# Changes to an antibody Fv against an HTH LytTR-type domain-containing protein

The starting design was an antibody Fv modelled against the strands, loops and a helical patch of an HTH LytTR-type domain-containing protein from Bacillales.

Target: MRLIASQSYLTVTRVIKWNKQHYITNEHELYLYEEKIVTKMEQFLIEDVYDITYRPFSTEFGFLYLHTNRGVFPFRTKNKPYQFIEEYKGLRKNNE

Starting design: VH: QVQLVQSGAEVKKPGASVKVSCKASGYTFTSYLIHWVRQAPGQGLEWMGRIYPRSGGTKYAPRLQDRVTMTRDTSTSTVYMELSSLRSEDTAVYYCARADGFNGIDYWGQGTTVTVSS VL: DVVMTQSPLSLPVTLGQPASISCKSSQSLKQVGLDGNLHWFQQRPGQSPRRLIYKISNRASGVPDRFSGSGSGTDFTLKISRVEAEDVGVYYCMQDLYYPHTFGQGTRLEIK

All structures and binding outcomes here were predictions, with no experimental measurements behind them. Residues were numbered sequentially along each chain.

The heavy chain met the target's acidic residues through CDR-H2. Heavy-chain R50 and K59 formed salt bridges with target E35, while heavy-chain Y52, R54 and S55 gathered around target E47 and D48. In CDR-H3, G101 hydrogen-bonded through its backbone to target K36, and F102 lay against target Q43 and F44. Light-chain Q31, V32 and L34 in CDR-L1 covered target M1, Y31, Y33 and V38, and CDR-L3 reached target M1 and E35.

## Heavy-chain R50A

Under R50A, predicted affinity moved sharply downward. Arginine had paired with target E35, whereas alanine had neither the charge nor the reach to do so. The candidate could not be placed reliably, and the starting sequence remained the working design.

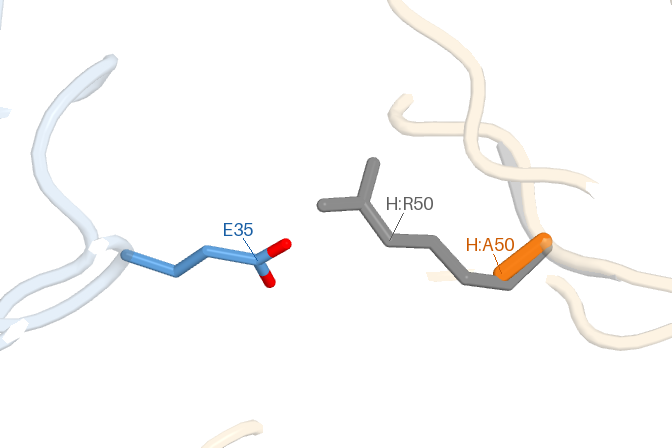
Heavy-chain R50A overlaid on the earlier pose near target E35, with the old side chain gray, the new one orange and target residues blue. In every panel, a dashed line is a polar contact in that particular model; a bond that most other predictions lack is treated as absent in the text.

## Heavy-chain R50Y

The predicted outcome of R50Y was a large loss of binding. Tyrosine offered bulk and a hydroxyl but no positive charge for target E35. The lost salt bridge was a plausible cause, though no dependable pose emerged to check this. Arginine stayed.

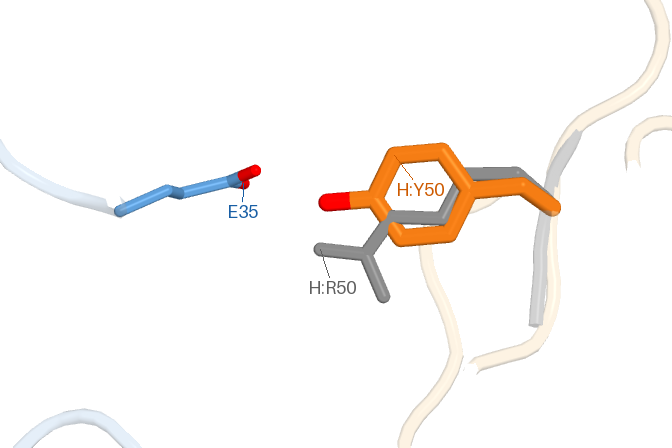
Heavy-chain R50Y overlaid on the earlier pose, beside target E35.

## Light-chain Q31E

Q31E was predicted to render the binder far less potent than the working design and was dropped. Glutamine had rested against target M1 and hydrogen-bonded to its backbone. Glutamate kept the shape but replaced a hydrogen-bond donor with negative charge, which may have been unwelcome there. The binding geometry was uncertain.

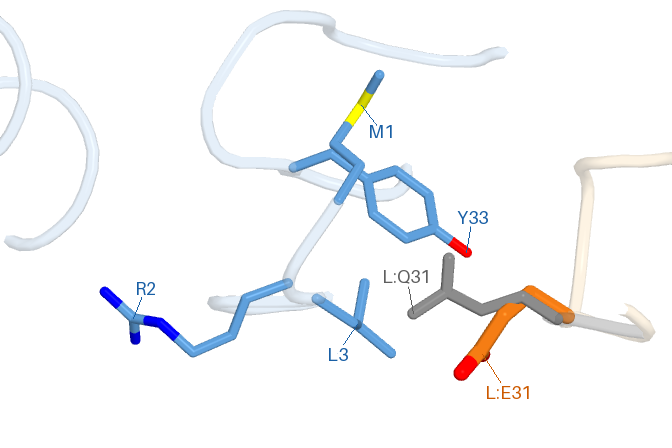
Light-chain Q31E with target M1, R2, L3 and Y33.

## Light-chain L34P

The L34P candidate was expected to bind far less avidly than the working design. Leucine had nestled against target M1, Y33 and V38. Proline may have given up that hydrophobic cover or bent CDR-L1, and without a trustworthy pose the two could not be separated. Leucine was retained.

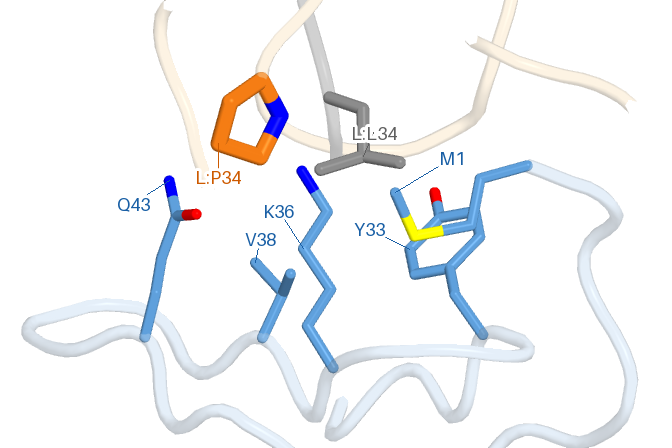
Light-chain L34P with target M1, Y33, K36, V38 and Q43.

## Light-chain Q31F

Computed affinity following Q31F turned out much lower. A phenyl ring could not reproduce glutamine's hydrogen bond to the backbone of target M1, and added hydrophobic surface apparently did not compensate. The complex had no well-defined arrangement, and the change was discarded.

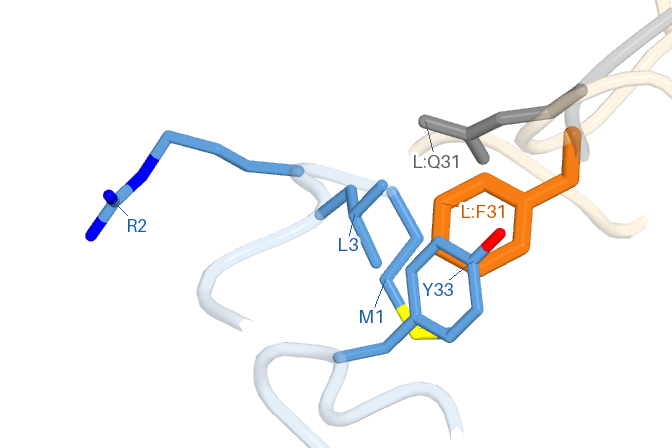
Light-chain Q31F overlaid on the earlier pose, near target M1, R2, L3 and Y33.

## Heavy-chain S55G

S55G was flagged as making no real difference to predicted affinity. Serine's hydrogen bond to target E47 disappeared and glycine made no lasting contact, while heavy-chain F102 picked up packing against target K36. The bond was perhaps worth little, or its loss was offset. The working design kept serine.

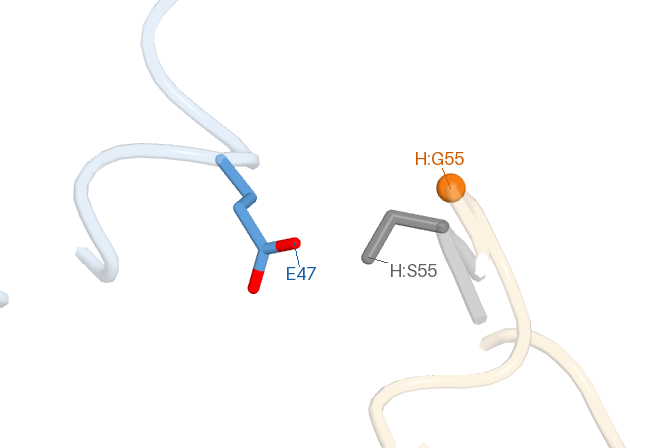
Heavy-chain S55G beside target E47.

## Light-chain V32P

Under V32P, predicted affinity moved upward, and this candidate became the working design. Like valine, proline leaned on target Y31 and made a backbone hydrogen bond to target Y33, so the contacts did not explain the gain. Its ring may have held CDR-L1 nearer the bound shape by restricting backbone rotation.

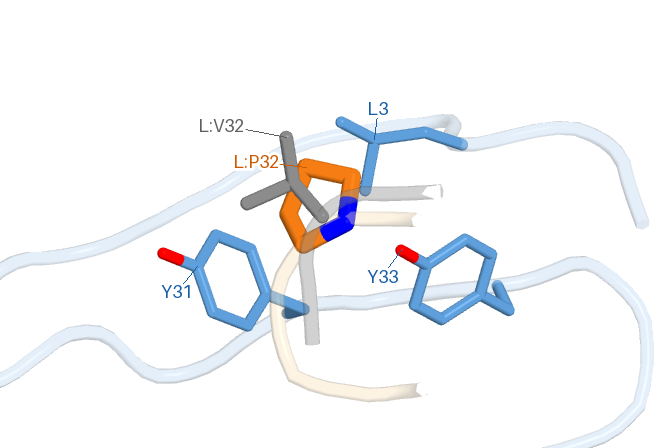
Light-chain V32P with target L3, Y31 and Y33.

## Heavy-chain F102M

The modelled outcome of F102M was no real change in binding. In the working design, phenylalanine had spanned target Q43, F44 and L45, of which methionine touched only Q43. The ring's broader coverage therefore seemed dispensable, but the change was not carried forward.

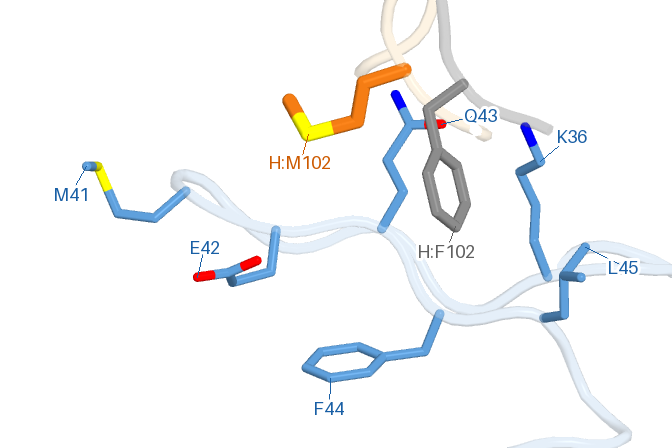
Heavy-chain F102M with target K36 and the stretch from M41 to L45.

## Light-chain Y98F

Y98F was predicted to leave the binder about as potent as the working design. Both rings merely grazed target M1, suggesting that the tyrosine hydroxyl contributed little at this CDR-L3 position. Tyrosine remained.

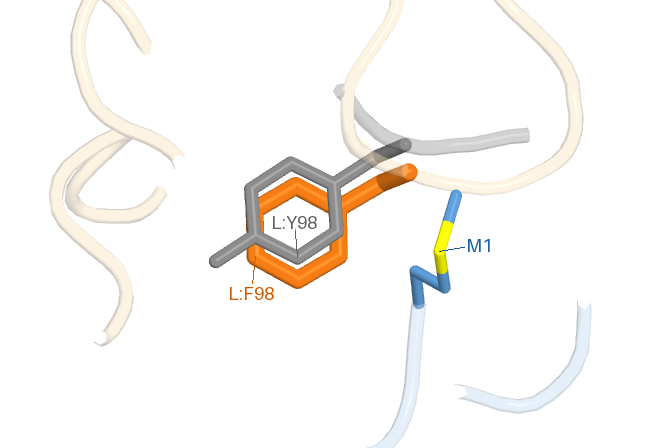
Light-chain Y98F beside target M1.

## Heavy-chain Y52N

The Y52N candidate was expected to bind less avidly than the working design and was set aside. Tyrosine had lain across target L45, E47 and D48, hydrogen-bonding to D48. Asparagine hydrogen-bonded to both acids but packed only against E47.

Heavy-chain L33 gained contact with target L45, but the hydrogen bonds from heavy-chain G101 to target K36 and from light-chain Y99 to target E35 were lost. A small amide apparently could not replace the broad aromatic surface, even with added local hydrogen bonding.

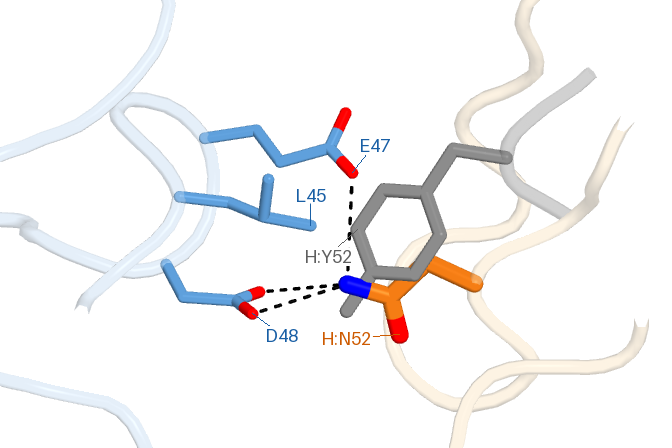
Heavy-chain Y52N with target L45, E47 and D48.

## Light-chain Q31W

Predicted affinity following Q31W turned out far lower. Glutamine in the working design hydrogen-bonded to the backbone of target M1 and sat against target Y33, whereas tryptophan gave no reliable pose. Together with glutamate and phenylalanine, this suggested a site suited to a slim, neutral amide. Glutamine stayed.

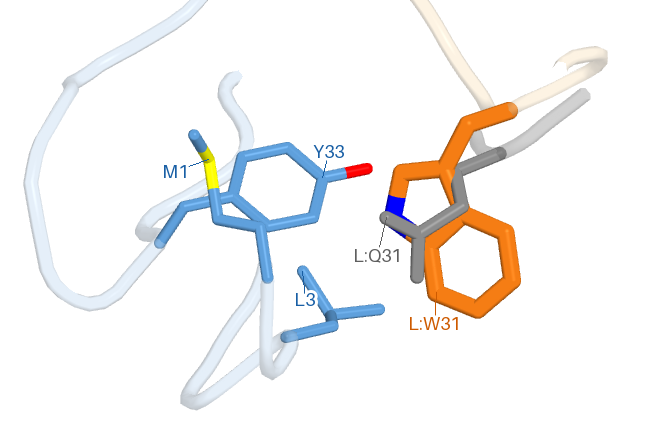
Light-chain Q31W with target M1, L3 and Y33.

## Heavy-chain G101L

G101L was flagged as a predicted affinity gain. Glycine had offered only a backbone hydrogen bond to target K36, and leucine instead lay along target Q43, F44 and L45. Elsewhere, light-chain P32 gained contact with target L3, and heavy-chain K59 lost its salt bridge to target E35.

Burying a nonpolar side chain against this partly hydrophobic strand plausibly outweighed the polar losses. The change joined light-chain V32P in the working design.

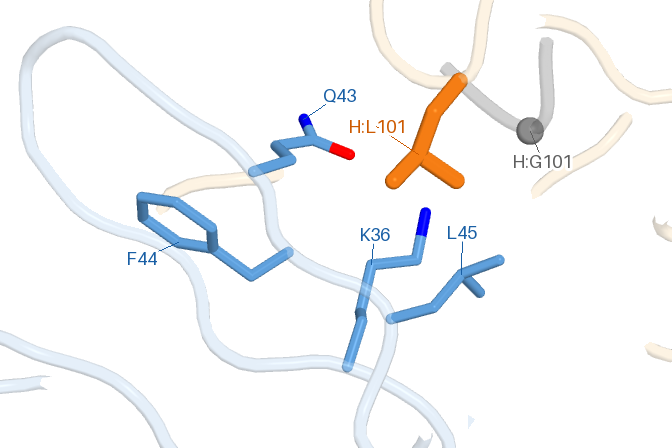
Heavy-chain G101L with target K36, Q43, F44 and L45.

## Heavy-chain S55T

Under S55T, computed affinity did not move appreciably. Threonine preserved serine's hydroxyl, along with its hydrogen bond and packing at target E47. Heavy-chain R54 added a hydrogen bond to the backbone of that same glutamate, without evident benefit. Serine was kept.

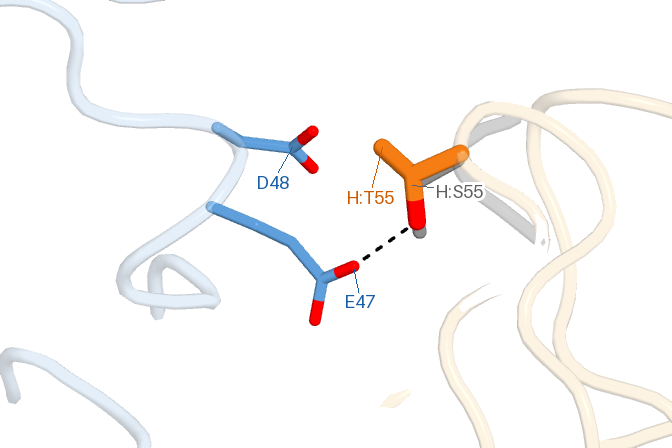
Heavy-chain S55T with target E47 and D48.

## Heavy-chain F102M alongside L101

The predicted outcome of F102M on this background was a gain in binding. With heavy-chain L101 covering target Q43 through L45, phenylalanine had been left touching only Q43. Methionine held that contact and extended to target E42.

The same change had been neutral next to glycine. Once leucine took over the strand, a flexible side chain may have fitted the remaining space better than a rigid ring. Methionine entered the working design.

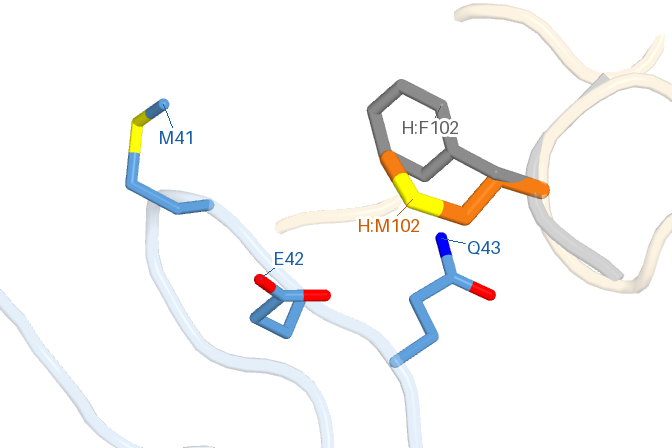
Heavy-chain F102M with target M41, E42 and Q43.

## Heavy-chain R50F

R50F was predicted to render the binder less potent than the working design and was not adopted. Phenylalanine gave up the salt bridge to target E35 and found no stable contact. Heavy-chain K59 paired with that glutamate again, but light-chain Y99 no longer packed against it, and heavy-chain S55 lost its packing at target E47.

Lysine thus seemed an incomplete substitute for the arginine. The loss was milder than with alanine or tyrosine, though those had been tried on a different background.

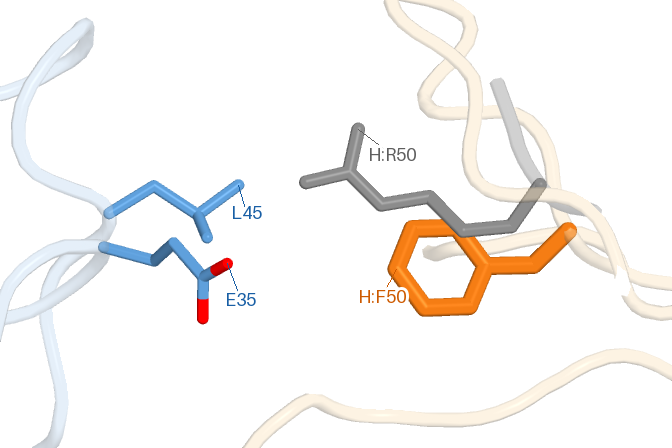
Heavy-chain R50F with target E35 and L45.

## Heavy-chain S55T with M102 in place

The S55T candidate was expected to bind about as well as the working design. Threonine again matched serine's contacts with target E47, while heavy-chain R54 gained hydrogen bonds to target Y50 and the backbone of target E47. These additions may have done little more than replace bonds to water. Serine stayed.

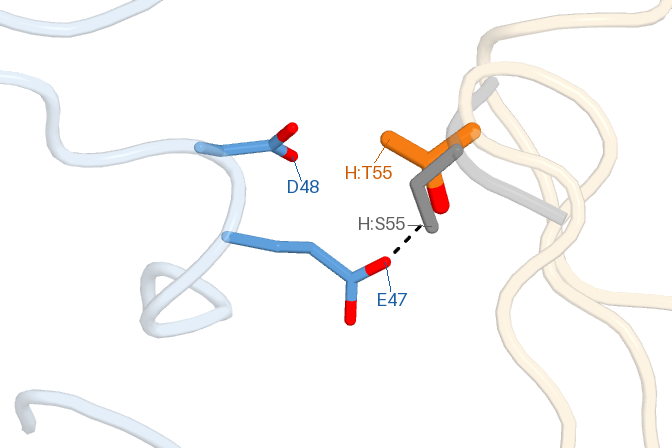
Heavy-chain S55T beside target E47 and D48.

## The final design and what the target favored

The best design in the series carried light-chain V32P and heavy-chain G101L/F102M. Its predicted binding was far better than that of the start, and its interface was modelled with confidence.

Final design: VH: QVQLVQSGAEVKKPGASVKVSCKASGYTFTSYLIHWVRQAPGQGLEWMGRIYPRSGGTKYAPRLQDRVTMTRDTSTSTVYMELSSLRSEDTAVYYCARADLMNGIDYWGQGTTVTVSS VL: DVVMTQSPLSLPVTLGQPASISCKSSQSLKQPGLDGNLHWFQQRPGQSPRRLIYKISNRASGVPDRFSGSGSGTDFTLKISRVEAEDVGVYYCMQDLYYPHTFGQGTRLEIK

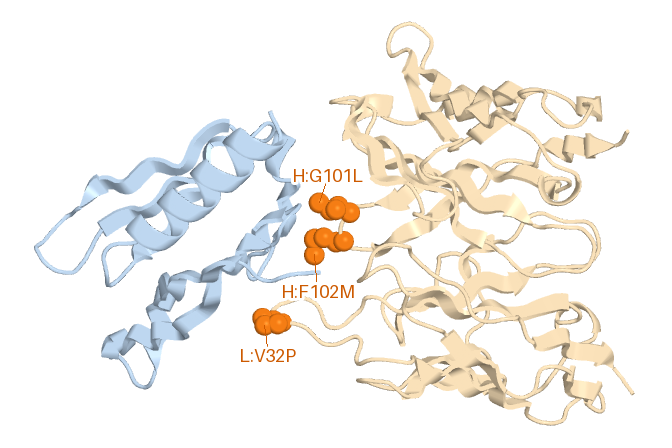
The whole final complex, with the target pale blue, the binder pale orange and the side chains that differ from the start as orange spheres.

At the target's acidic surface, the predictions favored arginine at heavy-chain position 50 to pair with target E35, and tyrosine at heavy-chain position 52 to cover target L45, E47 and D48. Heavy-chain R54 and light-chain Y99 also engaged these acids but were never varied. Along the target strand from E42 to L45, the preference was for hydrophobic leucine at heavy-chain position 101, with flexible methionine at 102 helping only once that leucine was present.

Around the target's N-terminus and its Y31 and Y33, the predictions favored the neutral amide of light-chain Q31, the rigid ring of light-chain P32 and the aliphatic side chain of light-chain L34. Heavy-chain position 55 and light-chain position 98 tolerated the modest changes tried, without benefit.

The changes to avoid, by these predictions, were removing the charge of heavy-chain R50, shrinking heavy-chain Y52 to a small amide, putting an acid or aromatic ring at light-chain position 31, and placing proline at light-chain position 34. Added hydrogen bonds alone did not raise predicted affinity, whereas well-placed nonpolar side chains did.